An antibody against this site has to satisfy two kinds of chemistry at once: exposed β-strands offer backbone hydrogen bonds and nonpolar surface, while a neighbouring helix mixes greasy side chains with charges of both signs. The target is an Lrp/AsnC ligand binding domain-containing protein from Candidatus Naiadarchaeales.

Target sequence: MISAYVLGKVEPNQEKKVVTGLKSIKGIKKAEITFGQYDFVAEVEAKDEIELKSILVDKVRLVSGIAATMTLIANNGRSA

Starting antibody Fv: VH: EVKLVESGGGLVQPGGSLKLSCATSGFTFSDYDMYWVRQNSEKRLEWVAFISYSGSRKFYADIVKGRFTISRDNAKNTLYLQMSRLKSEDTAMYYCTRDNFGLYLKVYVEGSLVDWGQGTLVTVSA VL: DIQMTQTTSSLSASLGDRVTISCRASQDISGFLNWYQQKPDGTVKLLIFYASILHSGVPSRFSGSGSGTDYSLTISNLEQEDIATYFCQQNFYMQSTFGGGTKLEIL

Backbone model:
């Protein structure tokens, strides 16, 4: 299992729409609007790197209103 | 060792067509998003096209949309760029590049071009 | 489109010097900025991604900094192999754009 956190930026005034869309994705455990440098954070669980990539590329990036994302891989999950 | 080898460039007249290939080895090609980036005679770099690891998503720079088609054959480990209706401003060195994902990183950010080929030259001239 | 500007098109420095190359975005890109090195033979390598993270195998004399619209690449203790052109790139949007490049010559 891999745990990861997606930090993202959204187009203006799209925060709620984006978080709602993220919450509908299988593998997203939580998604919240944030203040500061990023507009949202989402917690992701995947069985391996292949599934993680599928969630990020094929699902998260398709959510309308997302500009850019950065994904942090949880240190205590898996190491190379 | 990761290798990206572009081919198919050449001299072509305006309005012509070319198909570029990028043969890849040293990594699991079907796991990685891929890009074409070009560099013109003024040394400016321009992103041209994107294709996701599965081929399900394709994205183009506005200046090539409708004229260029990116594709991939994951069974042959090869990336392609079909170019049509070529113009003089398409003259450039075309690079095949690999996205930064699936490595031993603690941080992943899409669109970081970790590996570049040597390029293939396309010259569009009357 | 987000325009990336490197106002210095070329610079010269001596071996052992510290140089800083600037890159400015036309809007806030929130650290989604990469730096590339293109050697005279045309070879391109990723140096830094996400403004400040060194790519694997890149010497620690390279560093990146910045936020918002203003970013910098710093090269400490210049070596002969650092003769190259340096490009910034924003990856804030899928339609990625590059700066015009800064050519570094060592005298």
């Amino acid at each position: 299992m891999i745990s990861a956190y997606v930090l993202g930026k959204v187009e203006p005034n799209q925060e709620k729409k984006v978080v709602t869309g993220l919450k509908s994705i299988k593998g997203i455990k939580k998604a919240e609007i944030t203040f500061g440098q990023y507009d949202f954070v989402a917690e992701v669980e995947a069985k391996d790197e292949i599934e993680l990539k599928s969630i990020l590329v094929d699902k998260v990036r398709l959510v309308s209103g997302i500009a850019a994302t950065m994904t942090l891989i949880a240190n205590n999950g898996r190491s190379a | 060792e990761v290798k990206l080898v572009e081919s198919g460039g050449g001299l072509v007249q305006p309005g012509g067509s070319l198909k570029l290939s990028c043969a890849t080895s040293g990594f699991t090609f079907s796991d990685y998003d891929m890009y074409w980036v070009r560099q013109n005679s003024e040394k400016r770099l321009e992103w041209v096209a994107f294709i996701s690891y599965s081929g399900s998503r394709k994205f183009y720079a506005d200046i090539v949309k409708g004229r260029f088609t990116i594709s991939r054959d994951n069974a042959k480990n090869t990336l392609y760029l079909q170019m049509s209706r070529l113009k003089s401003e398409d003259t450039a060195m075309y690079y095949c590049t690999r996205d930064n994902f699936g490595l031993y990183l603690k941080v992943y950010v899409e669109g970081s071009l970790v590996d570049w080929g040597q390029g293939t030259l396309v010259t569009v001239s009357a | 489109d987000i325009q990336m500007t490197q106002t210095t098109s070329s610079l010269s420095a001596s071996l052992g010097d510290r140089v800083t190359i600037s890159c400015r975005a036309s809007q806030d890109i929130s650290g989604f900025l990469n730096w590339y090195q293109q050697k005279p033979d045309g070879t391109v390598k990723l140096l830094i991604f996400y403004a400040s993270i060194l790519h694997s195998g890149v010497p620690s004399r390279f560093s990146g900094s910045g936020s918002g619209t203003d970013y910098s690449l710093t090269i400490s203790n210049l070596e002969q192999e650092d003769i190259a052109t340096y490009f910034c790139q924003q990856n804030f949007y899928m339609q990625s754009t590059f700066g015009g490049g800064t050519k570094l010559e060592i005298l």

All structures and binding effects here are predicted by computation, and none is measured. Binder residues are marked HC (heavy chain) or LC (light chain) and numbered sequentially along each chain. Each mutant carries one swap and is compared with the reference, the best design so far.

## LC position 32

What happens on changing LC phenylalanine 32 to isoleucine? The mutant ranks lower. In CDR-L1, the phenylalanine lies against the target's Tyr38, Ala68, Thr69 and Met70, whereas isoleucine reaches only Ala68. LC Tyr50 gains packing on target Tyr38, but this apparently cannot replace a broad ring lying across the strand.

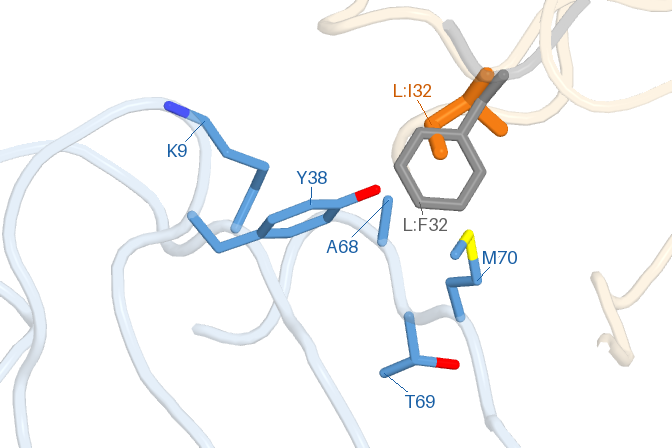
LC phenylalanine 32 (gray) to isoleucine (orange), with target Tyr38, Ala68, Thr69 and Met70 in blue. The close-ups each come from a single predicted structure, whose polar contacts are dashed; the text follows the consensus of the predictions, so the two can differ.

## HC position 31

How does HC aspartate 31 to glutamate fare? It is predicted to be neutral. The aspartate, in CDR-H1, hydrogen-bonds through its backbone to target Lys53, which glutamate only grazes. LC Tyr50 also loses its hydrogen bond to target Gln37, so neither bond seems decisive.

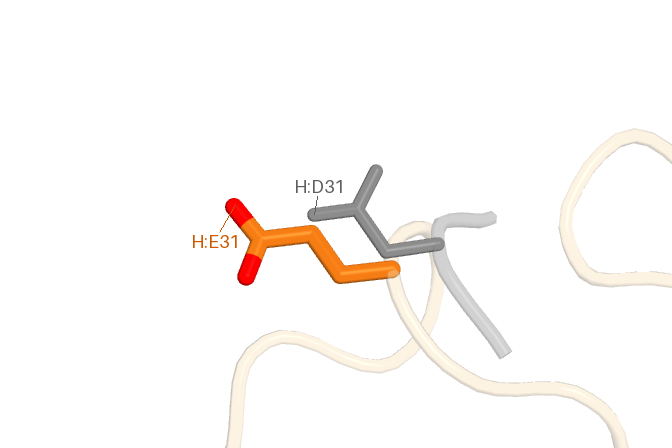
HC aspartate 31 to glutamate, with no target residue near enough to draw.

## LC position 92

What about LC phenylalanine 92 to tryptophan? Predicted affinity falls. This CDR-L3 phenylalanine rests on target Lys9 and Ala67. The tryptophan mutant cannot be placed reliably, so a poor fit for the larger ring is only a guess.

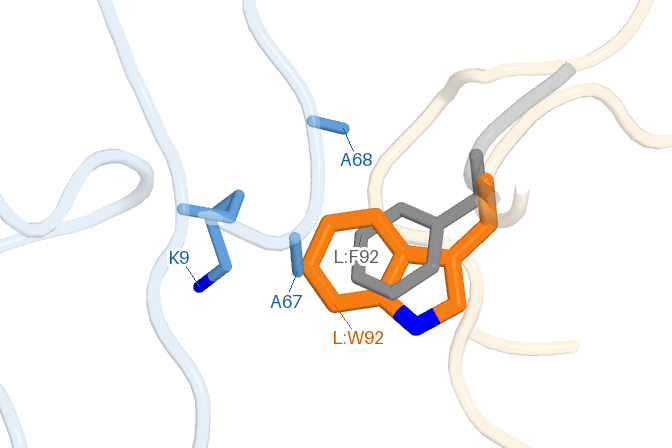
LC phenylalanine 92 to tryptophan, near target Lys9, Ala67 and Ala68.

## HC position 103

Does HC leucine 103 to threonine matter? The ranking hardly moves. This CDR-H3 leucine just brushes target Glu49, and threonine makes no lasting contact, so there is probably little to lose.

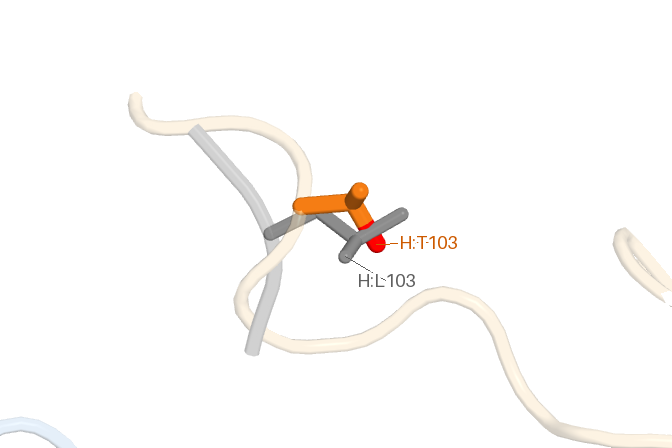
HC leucine 103 to threonine, with no target residue in close range.

## LC position 30

What does LC serine 30 to histidine do? The swap is predicted to be deleterious. Both residues sit against target Lys9 from CDR-L1, and the contacts do not explain the difference.

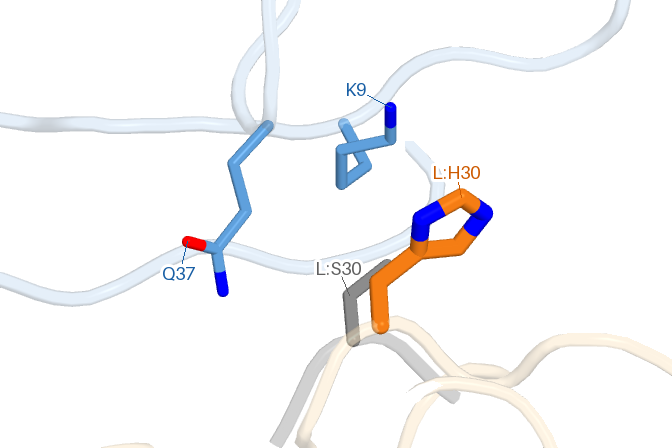
LC serine 30 to histidine, beside target Lys9 and Gln37.

## LC position 32

How does LC phenylalanine 32 to histidine compare? It ranks lower. No dependable binding arrangement emerges to set against phenylalanine's contacts with target Tyr38 and the Ala68 to Met70 stretch. With isoleucine lacking the ring and histidine being smaller and more polar, the patch seems to prefer a side chain both flat and hydrophobic.

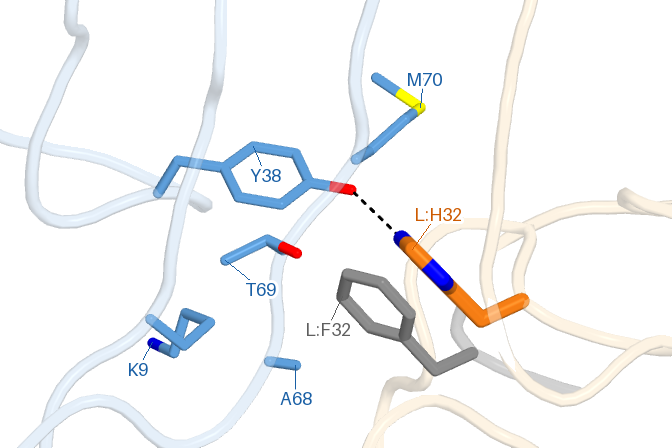
LC phenylalanine 32 to histidine, with target Tyr38, Ala68, Thr69 and Met70.

## HC position 52

What follows from HC serine 52 to asparagine? Predicted affinity falls. The CDR-H2 serine makes only glancing contact with target Val57, while asparagine gains a hydrogen bond to target Asp58. The new bond may not repay the cost of stripping water from polar groups, though the contacts leave the cause open.

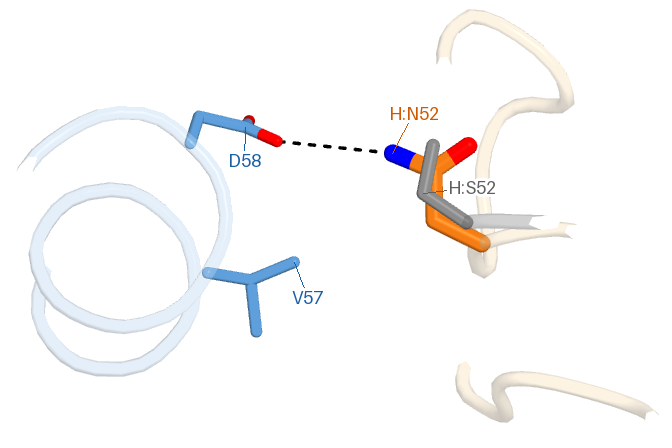
HC serine 52 to asparagine, next to target Val57 and Asp58.

## LC position 92

Where does LC phenylalanine 92 to arginine rank? Far below the reference. The packing on target Lys9 and Ala67 gives way to an uncertain structure. Arginine would bring a positive charge near the lysine and remove a nonpolar ring, and either could contribute.

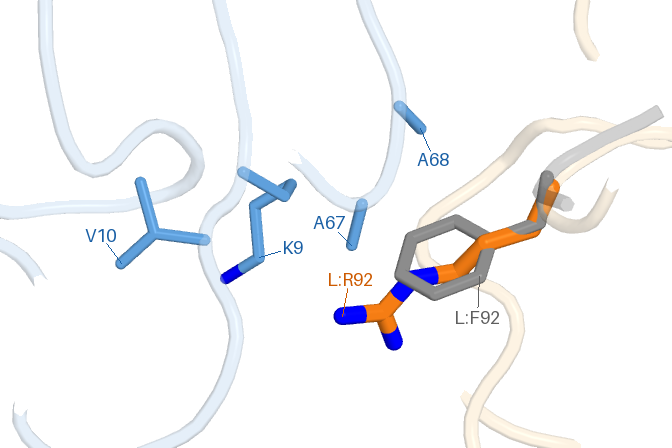
LC phenylalanine 92 to arginine, with target Lys9, Val10, Ala67 and Ala68.

## HC position 108

What is the effect of HC tyrosine 108 to arginine? It is predicted to be strongly deleterious. In CDR-H3, the tyrosine pairs backbone to backbone with target Thr71 and also packs against it. The mutant's placement is unreliable, but a flexible, charged side chain plausibly covers this strand less well than a ring.

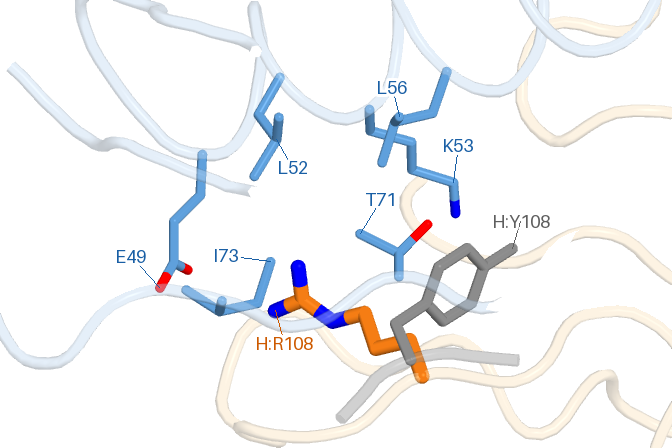
HC tyrosine 108 to arginine, among target Lys53, Leu56, Thr71 and Ile73.

## HC position 104

How does HC tyrosine 104 to glycine turn out? The mutant ranks higher and becomes the reference. The tyrosine has no consistent contact with the target, whereas glycine forms a backbone hydrogen bond to target Glu49. Glycine allows backbone angles that other residues disfavor, which may let CDR-H3 turn toward the helix.

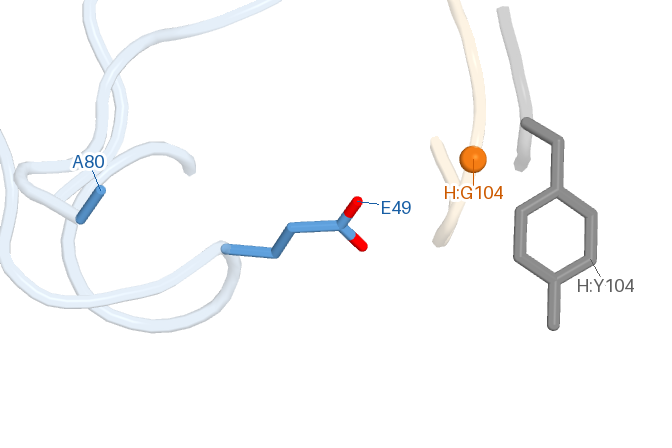
HC tyrosine 104 to glycine, with target Glu49 and Ala80.

## HC position 101

With HC Gly104 in place, what does HC phenylalanine 101 to aspartate do? Predicted affinity falls sharply. The CDR-H3 phenylalanine packs against target Lys53, and aspartate forms a salt bridge with it instead. Lysine has a long hydrocarbon stem beneath its charge, and covering that stem appears to be worth more here than pairing with the tip.

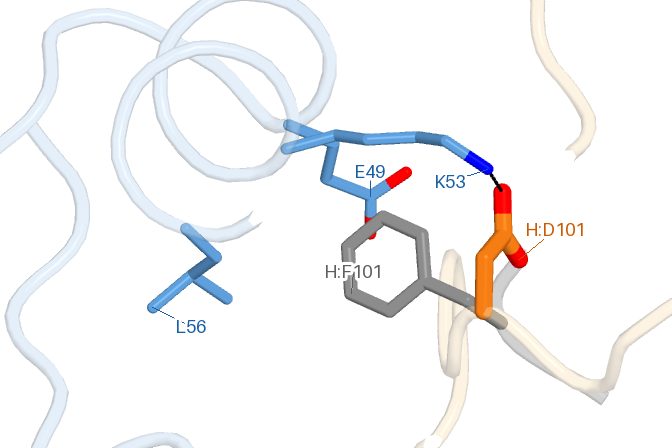
HC phenylalanine 101 to aspartate, near target Glu49, Lys53 and Leu56.

## HC position 101

And HC phenylalanine 101 to methionine? It ranks lower. Methionine still packs on target Lys53, so the contacts alone do not explain the drop. Its loss is smaller than aspartate's, suggesting that hydrophobicity helps and a rigid ring helps more.

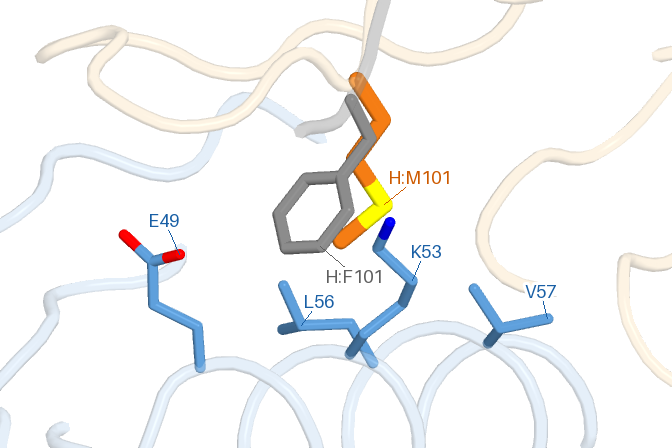
HC phenylalanine 101 to methionine, with target Glu49, Lys53, Leu56 and Val57.

## LC position 92

How does LC phenylalanine 92 to tryptophan behave alongside HC Gly104? It ranks much lower. Tryptophan keeps the contacts with target Lys9 and Ala67 and adds Ala68, but LC Ser30 loses its packing on target Lys9, and LC Tyr93 its packing on target Glu11. The bigger ring may dislodge its neighbours. Together with the arginine result, this points to a nonpolar ring of phenylalanine's size.

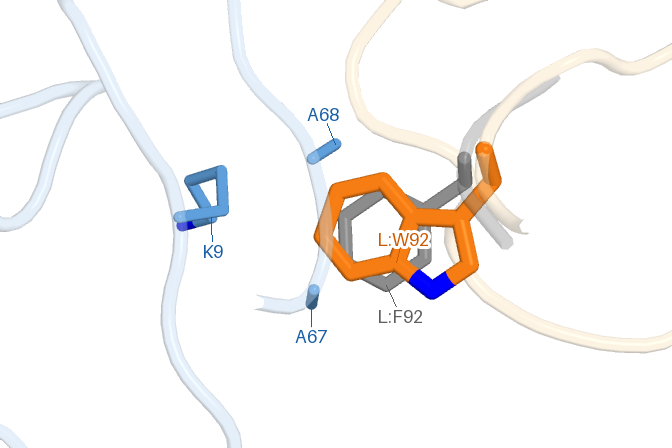
LC phenylalanine 92 to tryptophan, against target Lys9, Ala67 and Ala68.

## HC position 108

What comes of HC tyrosine 108 to valine? Predicted affinity falls steeply. Valine keeps the backbone pairing with target Thr71 but no longer packs on it, and a new contact between HC Phe101 and target Val57 does not compensate. Since arginine also ranks far lower, the tyrosine side chain itself seems to matter.

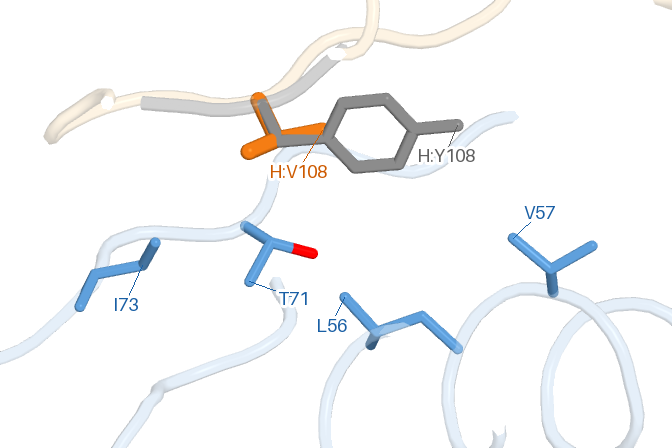
HC tyrosine 108 to valine, with target Leu56, Val57, Thr71 and Ile73.

## HC position 57

How does HC arginine 57 to glutamine fare? It is predicted to be beneficial, and the swap joins HC Gly104 in the reference. The CDR-H2 arginine packs on target Arg61 and Leu62, bringing two positive charges close together. Glutamine keeps the Leu62 contact and hydrogen-bonds to the backbone of target Val57.

Elsewhere, HC Glu110 loses packing on target Arg61 while keeping its salt bridge, and LC Tyr50 loses its bond to target Gln37. Relief of repulsion and the new hydrogen bond probably outweigh these losses.

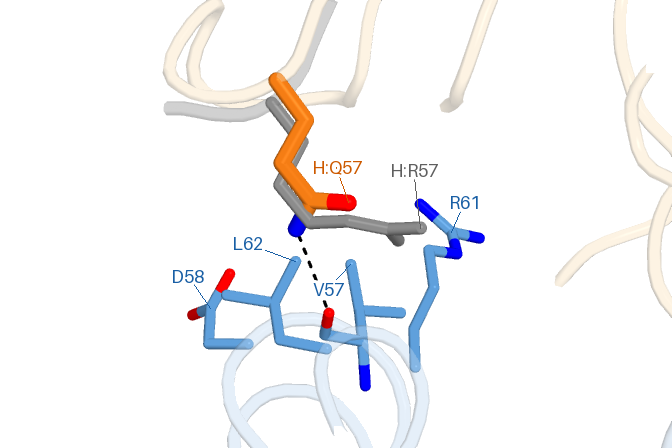
HC arginine 57 to glutamine, near target Val57, Asp58, Arg61 and Leu62.

## HC position 30

What does HC serine 30 to threonine change? The mutant ranks about level with the reference. Neither residue holds a contact with the target from this CDR-H1 position. HC Phe101 picks up target Glu49 and HC Tyr108 picks up target Leu56, without a clear predicted benefit.

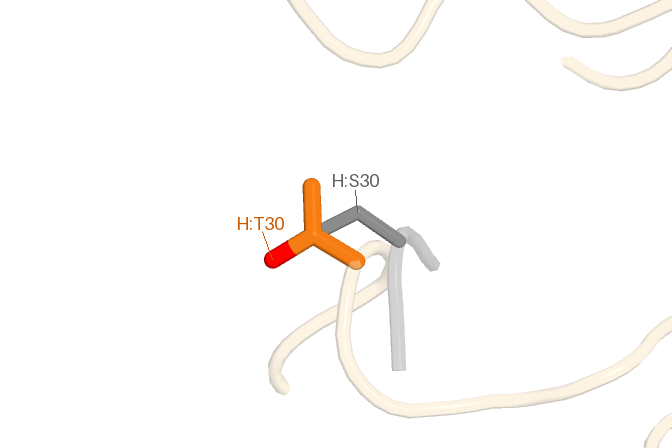
HC serine 30 to threonine, with no target residue close enough to show.

## LC position 93

What is the result of LC tyrosine 93 to histidine? It is predicted to be neutral. The CDR-L3 tyrosine hydrogen-bonds to target Glu11 and packs on Glu11 and Ala67, while histidine only skims Glu11. Those contacts evidently contribute little to the prediction.

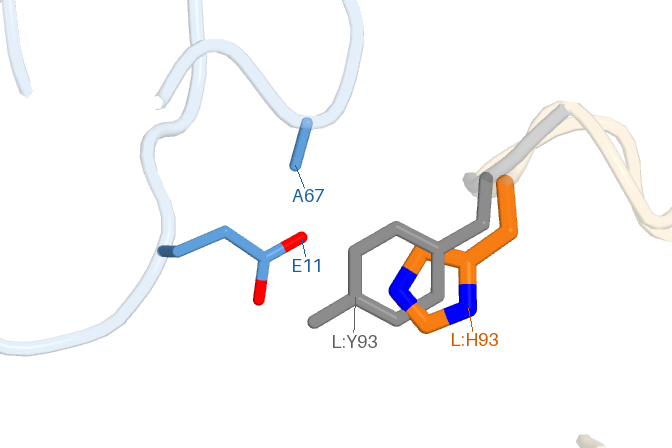
LC tyrosine 93 to histidine, beside target Glu11 and Ala67.

## What the target wants

The best design carries HC tyrosine 104 to glycine and HC arginine 57 to glutamine. It ranks far higher than the start, and its interface is predicted with moderate confidence.

Final design: VH: EVKLVESGGGLVQPGGSLKLSCATSGFTFSDYDMYWVRQNSEKRLEWVAFISYSGSQKFYADIVKGRFTISRDNAKNTLYLQMSRLKSEDTAMYYCTRDNFGLGLKVYVEGSLVDWGQGTLVTVSA VL: DIQMTQTTSSLSASLGDRVTISCRASQDISGFLNWYQQKPDGTVKLLIFYASILHSGVPSRFSGSGSGTDYSLTISNLEQEDIATYFCQQNFYMQSTFGGGTKLEIL

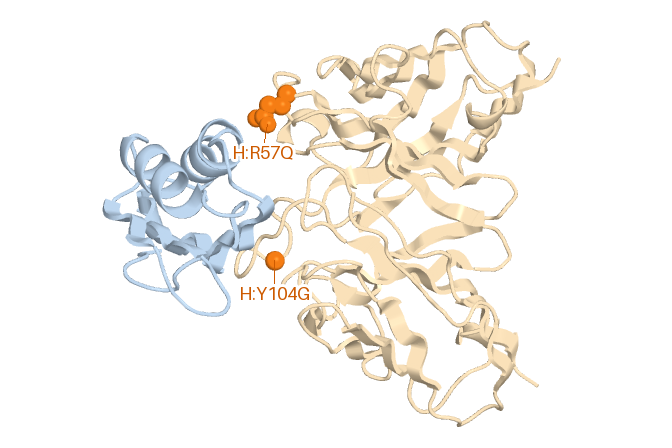
The final complex, with the target pale blue, the binder pale orange and the changed side chains as orange spheres.

The predictions favor a CDR-H3 that pairs with the target's strand, through the backbones of HC Lys106 and Tyr108 at target Ile73 and Thr71, while HC Val107 and Val109 cover target Met70. They also favor aromatic side chains at particular points: HC Tyr108 on target Thr71, HC Phe101 on Lys53, LC Phe32 across Tyr38 and Ala68 to Met70, and LC Phe92 on Lys9 and Ala67. Every replacement tried at these positions ranks lower.

Along the helix, the predictions favor glycine at HC 104 and uncharged glutamine at HC 57. In the final model, HC Asp33 and Glu110 form salt bridges with target Arg61, HC Phe50 packs on it, and HC Tyr53 hydrogen-bonds to target Asp58, though none of these binder residues is varied.

HC 30, 31 and 103 and LC 93 tolerate the swaps tried. The predictions argue against placing a positive charge beside target Arg61, enlarging LC 30, LC 92 or HC 52, and trading a well-seated ring for a charged group, even one that forms a salt bridge.